The target is the transcriptional repressor NrdR, and the binder is a small helical protein of 67 residues.

Target sequence: MHCPFCRHPDSRVVDSRTTDDGTSIRRRRQCPDCSRRFTTVETCSLMVVKRSGVTEPFSRTKVINGVRKACQGRPVTEDALAQLGQRVEEAVRATGSAELTTHDVGLAILGPLQELDLVAYLRFASVYRAFDSLEDFEAAIAELREQTGPPAADDDDREGDVAGSQEDDRGSGGAAQAPEPAHAAD

Starting binder sequence: GMREVEELIEHNERLLPKVKHPSIRREIEVLIRVLKQARASGPPEDIIDELVIMIDPHVYMIENFYL

Predicted complex (target, then binder):
Amino acid sequence: MHCPFCRHPDSRVVDSRTTDDGTSIRRRRQCPDCSRRFTTVETCSLMVVKRSGVTEPFSRTKVINGVRKACQGRPVTEDALAQLGQRVEEAVRATGSAELTTHDVGLAILGPLQELDLVAYLRFASVYRAFDSLEDFEAAIAELREQTGPPAADDDDREGDVAGSQEDDRGSGGAAQAPEPAHAAD
Amino acid sequence: GMREVEELIEHNERLLPKVKHPSIRREIEVLIRVLKQARASGPPEDIIDELVIMIDPHVYMIENFYL
């Protein structure tokens, strides 16, 4: 490990501690040349196996982008999506596997997504239910609407004042619907 | 809308020859079949929009975590 101060190619480990969650090793190092101390953090690699057997690093950004598509019209913030991405990474690391398939990643999204937003969860989980016809999807849409009501993407609600003193009209995700973390399949 | 259904059909048909894994191929074939059924039967627009939202993340996962 090069010294970040003087670029000496080596350093001595003077202390090592595992982080609180046990997934990293925090090491204090001292440069033998300039005597300055610095900290490094060592983590396990987490890889996704692609179609040719080539691997690439797991990406929270890709997880967040996929989940965002299921959250269309839902009251889900970018901060909540970022937290979901972190929780998905924690879940996949907890399996102990260094390599994941696309199915492993998809399954790891389900729990955190169910806690975040029930409608987005039902949308995302639908294809894992062995659907094979339009009627299966229509039944899932009907189930989704019974449990949560219509999507709250609305700008026709006239409760607000005209003068934009409210923040939004916008709407797509309604504040009138709260996600529930526990969900029973119908 | 229906334009997005057409776009998803074309997209999934372009993905299918790239996919070698048998179970992932079957998933894409199901999605293409479902989208073509929706195009033919013309369900209400809100049903079409929800169908697109349900399919789109799955296609994204295949493209970004498998392909």

No laboratory measurement lies behind what follows: the structures and the binding effects are all computational predictions.

## Mutant 1: H58→Y/M61→S/F65→L/Y66→D

The starting design is the first reference. What happens when four positions along the end of the binder's helix 3 change together?

Prediction: the mutant is expected to bind much more weakly, so the reference stays. In the reference, H58 touches the target's V127, M61 sits against V105, I109 and F124, and F65 reaches K62, V63, T102 and V105. Y66 packs on R51 and pairs with it backbone to backbone. The mutant has no reliable modelled pose, so its new contacts can't be read. A likely reason is lost greasy bulk, since S61 and L65 are smaller than what they replace, but the four changes can't be separated.

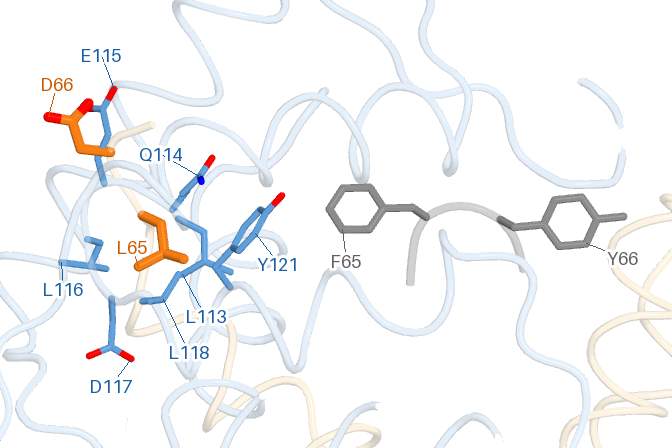
F65→L and Y66→D laid onto the reference's pose, with old side chains gray, new ones orange and the target's residues, including L113, L118 and Y121, blue. These views use one predicted model apiece and draw its polar contacts as dashes; the text goes by what most predictions agree on, which may be fewer bonds.

## Mutant 2: P57→A/L67→G

Now trim two side chains, one in helix 3 and one at the binder's last residue. Does binding change?

Prediction: almost no change, and the reference stays. P57 packs on the target's K69, A70 and F124, while A57 only grazes K69, A70 and V127. L67 rests on R51, and G67 makes just faint contact with K50 and S52. Elsewhere, the binder's L31 gains contact with F137, E50 with R123 and D56 with K69. These small gains may offset the trimmed contacts.

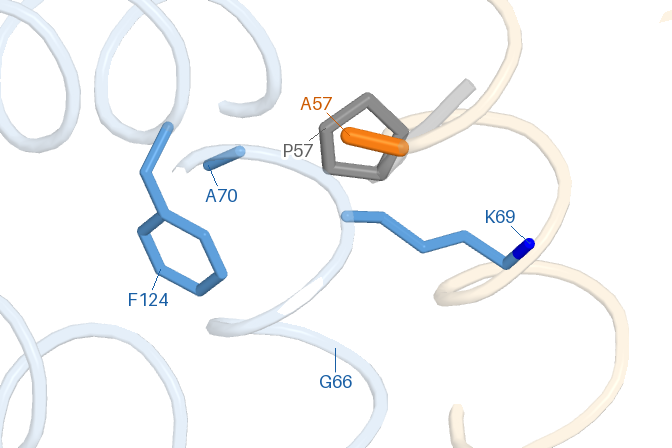
P57→A, with the target's G66, K69, A70 and F124.

## Mutant 3: V34→T/D46→N/E50→M/N64→H

This mutant changes one residue in helix 2 and three in helix 3, two of them acidic. What is the effect?

Prediction: the calculation strongly disfavors it, and the reference is kept. V34 packs on the target's S133, L134 and F137. D46 forms a salt bridge with R145, and E50 forms one with R123 while also touching I141. N64 uses its backbone to hydrogen-bond K50 and K62. No dependable pose emerges for the mutant. The loss of two negative charges that face arginines probably contributes, though the changes at 34 and 64 may matter too.

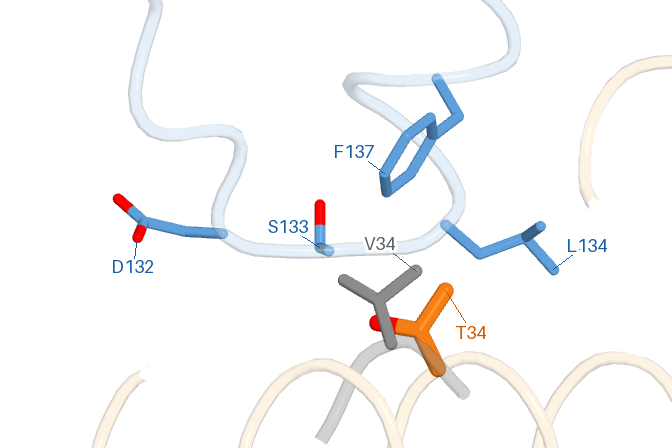
V34→T, with the target's D132, S133, L134 and F137.

## Mutant 4: P43→E/P57→K/N64→Y/Y66→K

One change falls in the loop before helix 3 and three within that helix. Is the result tighter or weaker?

Prediction: much weaker, so the reference does not move. P43 lies close to the target's E138, P57 against K69, A70 and F124, and Y66 against R51. N64 again contributes backbone hydrogen bonds to K50 and K62. The mutant's pose is too uncertain to read. One inference is charge repulsion: E43 would lie near an acidic residue, and K57 and K66 near basic ones. The model does not show which change does the most harm.

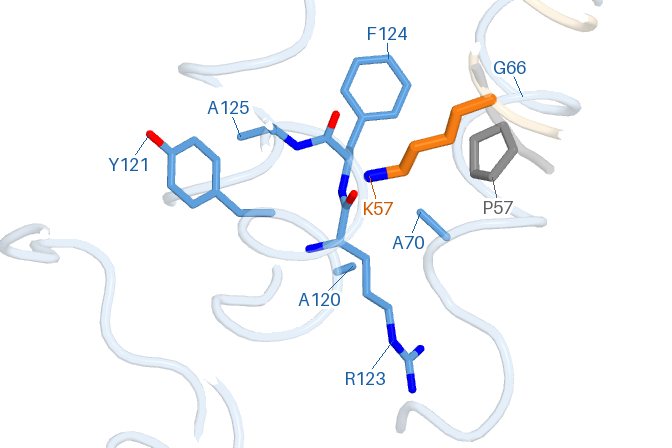
P57→K laid onto the reference's pose, with the target's G66, A70, A120, Y121, R123, F124 and A125.

## Mutant 5: N64→E/Y66→W

Two neighbors at the end of helix 3 change, one to an acid and one to a larger aromatic. What follows?

Prediction: the mutant is predicted to bind more tightly and becomes the reference, carrying E64 and W66. E64 keeps the backbone hydrogen bonds to the target's K50 and K62, and its side chain adds a salt bridge with K62. W66 still packs on R51, now also touches T102 and Y128, and extends its backbone pairing to S52. P57 loses its contact with A70. Opposite charge at 64 and greater aromatic size at 66 both plausibly help, but they were tried only as a pair.

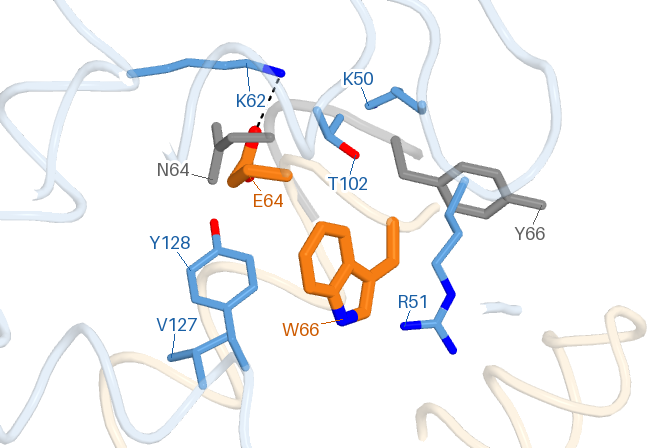
Y66→W and N64→E, with the target's K50, R51, K62, T102, V127 and Y128.

## Mutant 6: P57→L/M61→F

Two positions one helical turn apart in helix 3 take on new hydrophobic side chains. How does the mutant fare?

Prediction: affinity is expected to increase, and the new reference carries L57 and F61. P57 touched only the target's K69, whereas L57 packs on G66, A70, R123, F124 and V127. F61 keeps the partners M61 had, F124 and V127. The binder's D56 gains a salt bridge with K69, and the H58 side chain hydrogen-bonds the backbone of S126, while I24 and M54 lose a few contacts. Leucine's larger greasy surface probably helps at 57; the share due to F61 is unclear.

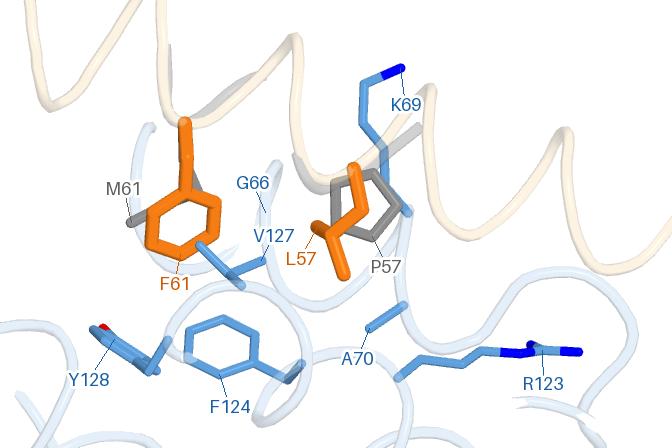
P57→L and M61→F, with the target's G66, K69, A70, R123, F124, V127 and Y128.

## Mutant 7: L31→E/L67→V

A leucine in helix 2 becomes an acid, and the final leucine becomes valine. Is there a cost?

Prediction: binding stays about level, so the reference remains. L31 packs on the target's F137, but E31 finds no lasting partner. L67 makes a backbone hydrogen bond to S52, which V67 gives up for faint contact with K50, S52 and V54. H58 also loses its hydrogen bonds at S126 and its contact with F131. The contacts alone would suggest a loss, and they do not explain why none is predicted.

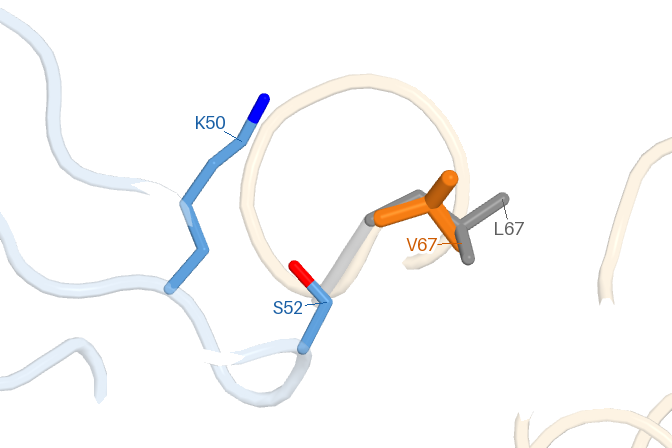
L67→V, with the target's K50 and S52.

## Mutant 8: A38→I/W66→Q

Helix 2 gains a bulkier residue, while the tryptophan at 66 becomes a polar glutamine. Which way does binding go?

Prediction: neither way to any real extent, and the reference, with W66, is retained. I38 packs on the target's L134, just as A38 did. Q66 still packs on R51, keeps its backbone bonds to S52, and adds a hydrogen bond to R51. Farther off, D46 loses contacts with R145 while L51 gains some with L134 and I141. Position 66 may tolerate the swap because much of its bonding comes from the backbone.

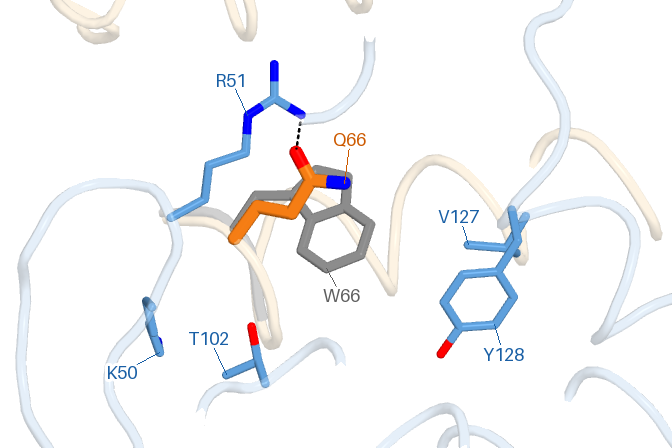
W66→Q, with the target's K50, R51, T102, V127 and Y128.

## Mutant 9: H58→R/E64→Q/F65→W/W66→Y

Four helix 3 positions change at once, and 66 returns to its original tyrosine. What is the combined effect?

Prediction: a gain in affinity, so all four changes enter the reference. The R58 side chain hydrogen-bonds the backbones of the target's S126 and R129 and keeps H58's packing on V127, F131 and F137. Q64 exchanges the salt bridge with K62 for a hydrogen bond. W65 keeps K62 and T102 and adds V63, V105, I109 and F124, while Y66 holds the same contacts as W66. Arginine's longer, polar side chain may help at 58, but no single change can be credited.

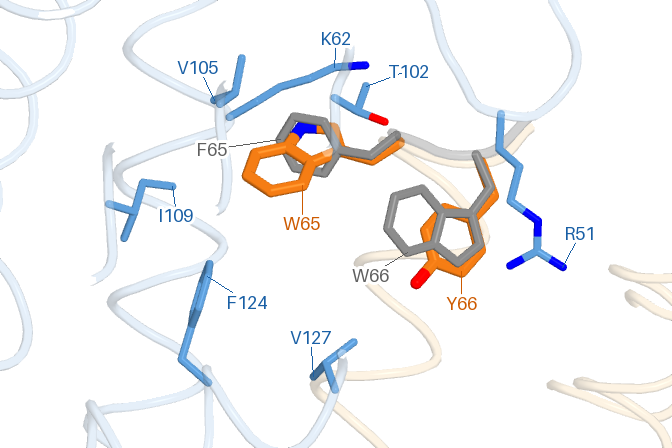
F65→W and W66→Y, with the target's R51, K62, T102, V105, I109, F124 and V127.

## Mutant 10: R26→D/S41→A/E50→Q/Y66→E

Two changes fall in helix 2 and two in helix 3. Do they help or hurt?

Prediction: they are expected to hurt, and the reference holds. Position 26 has no lasting target contact before or after, and S41 merely grazed the target's L134. Q50 still hydrogen-bonds R123 and packs on I141, but the salt bridge is gone. E66 gains a salt bridge with R51, while W65 loses its backbone pairing with that residue. Losing the charge at 50 is a plausible cause, though it was not tested alone.

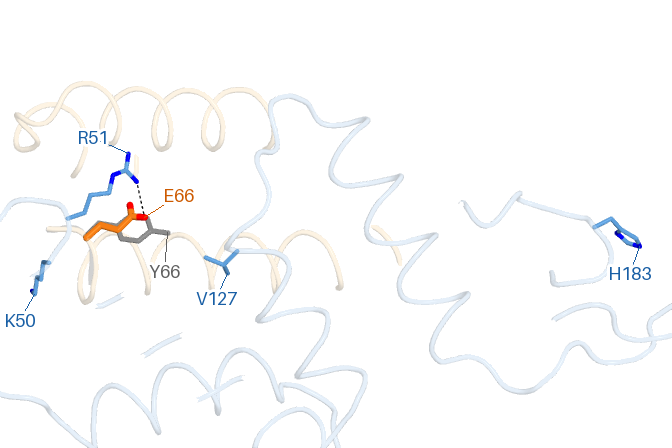
Y66→E, with the target's K50, R51, V127 and H183.

## Mutant 11: N12→L/S23→E

One change is in helix 1 and the other near the start of helix 2. Does either region respond?

Prediction: the pair is close to neutral, and the reference is unchanged. Neither N12 nor L12 has a steady partner on the target. S23 hydrogen-bonds the target's R51, but E23 only brushes it. Position 12 probably matters little because it lies away from the interface. At 23, an acid near an arginine does not guarantee a salt bridge.

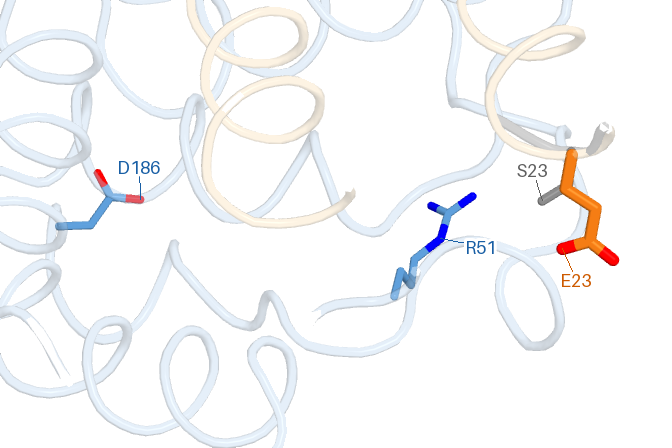
S23→E, with the target's R51 and D186.

## Mutant 12: Q64→E/W65→F

Two adjacent helix 3 residues revert to earlier choices. Does the reference lose anything?

Prediction: nothing clear, and the reference keeps Q64 and W65. E64 regains its salt bridge with the target's K62 in place of Q64's hydrogen bond. F65 retains K62, T102 and the backbone pairing with R51, but gives up V63, V105, I109 and F124. The regained charge pair may balance the smaller aromatic surface.

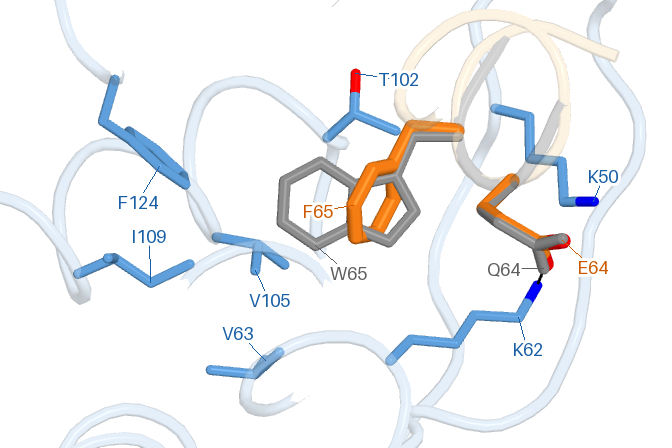
W65→F and Q64→E, with the target's K50, K62, V63, T102, V105, I109 and F124.

## Mutant 13: V30→T/D56→G/Q64→N/W65→F

One helix 2 residue and three helix 3 residues change, most to smaller side chains. How much does this cost?

Prediction: little or nothing, and the reference stands. T30 still packs on the target's D132. G56 loses D56's salt bridge with K69. N64 keeps its contact with K62 and a backbone bond there, but drops the bond to K50. F65 retains K62, T102 and the backbone pairing with R51. So many lost contacts would suggest a penalty, and the model does not show why none appears.

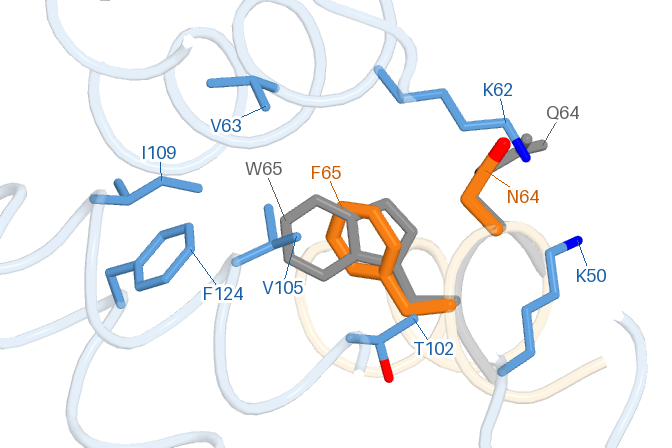
W65→F and Q64→N, with the target's K50, K62, V63, T102, V105, I109 and F124.

## Mutant 14: E50→Y/I55→W

Two helix 3 residues become large aromatics. Is the extra bulk useful?

Prediction: no; predicted affinity drops sharply, and the reference is kept. Y50 packs on the target's F137, I141 and L144 but cannot replace E50's salt bridge with R123. W55 keeps F137 and adds F131. Meanwhile, the binder's L31, V34 and R58 all lose contact with F137. The missing negative charge opposite R123 is a likely factor, although W55 may share the blame.

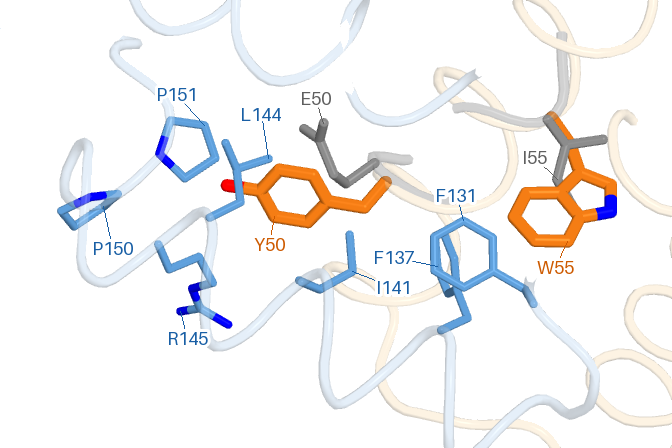
E50→Y and I55→W, with the target's F131, F137, I141, L144, R145, P150 and P151.

## Mutant 15: E29→R/V34→I

Both changes lie in helix 2: a charge reversal and a slightly larger hydrophobic residue. What does the calculation say?

Prediction: the two designs come out nearly even, so the reference is not replaced. Position 29 has no steady target contact with either residue. I34 packs on the target's S133, L134 and F137, exactly as V34 does. Valine and isoleucine are probably similar enough in size and greasiness to be interchangeable here.

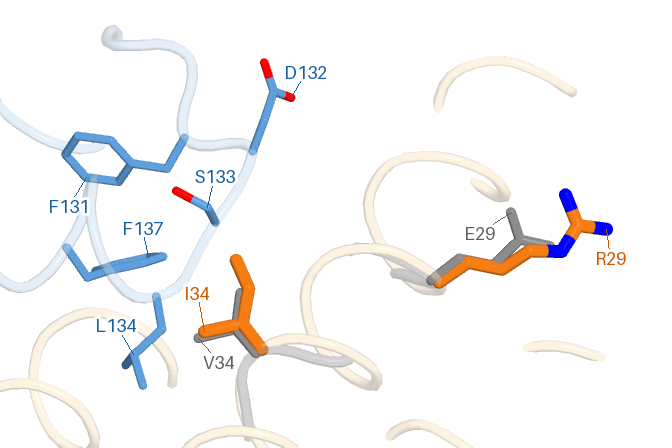
V34→I and E29→R, with the target's F131, D132, S133, L134 and F137.

## The final design

The best design is therefore mutant 9. It differs from the start by P57→L/H58→R/M61→F/N64→Q/F65→W, with Y66 back in place, and is predicted to bind far more tightly than the starting design.

Final binder sequence: GMREVEELIEHNERLLPKVKHPSIRREIEVLIRVLKQARASGPPEDIIDELVIMIDLRVYFIEQWYL

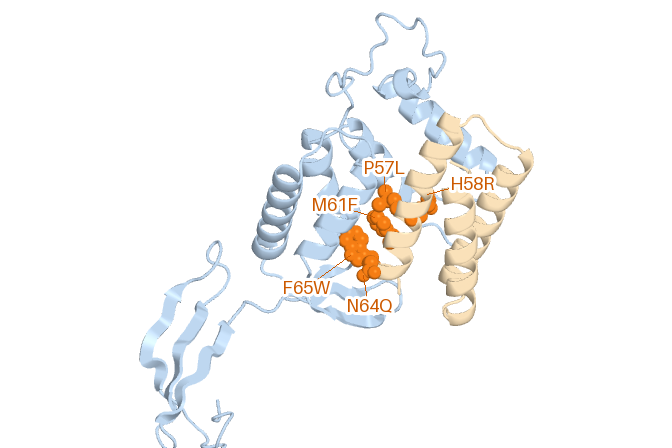
The whole final complex, with the target pale blue, the binder pale orange and the side chains that differ from the start shown as orange spheres.

## What this target wants from a binder

The predictions favor a binder whose helix 3 carries most of the interface. Positions 57 and 61 face the target's F124 and V127 and call for sizeable hydrophobic side chains. Leucine and phenylalanine came out ahead as a pair, while mutants with lysine at 57 or serine at 61 fared badly in larger groups.

An acid is the safest choice at 50, opposite the target's R123: all three mutants that replaced it did worse, though always alongside other changes. D46 faces R145 and is also best kept acidic, on thinner evidence. D56 pairs with K69, yet one mutant without it held level.

At 58, arginine is favored within a group of four. Position 64 accepts glutamine, glutamate or asparagine beside K62, and 65 wants an aromatic, with tryptophan and phenylalanine nearly equal. Position 66 leans on backbone bonds and suits tyrosine or tryptophan. Glutamine was tolerated there, whereas mutants with aspartate, lysine or glutamate were weaker.

In helix 2, valine or isoleucine at 34 suits the greasy patch around L134 and F137. The main things to avoid are positive charge near K69 and R51, loss of the acid facing R123, and the assumption that more contacts always mean tighter predicted binding.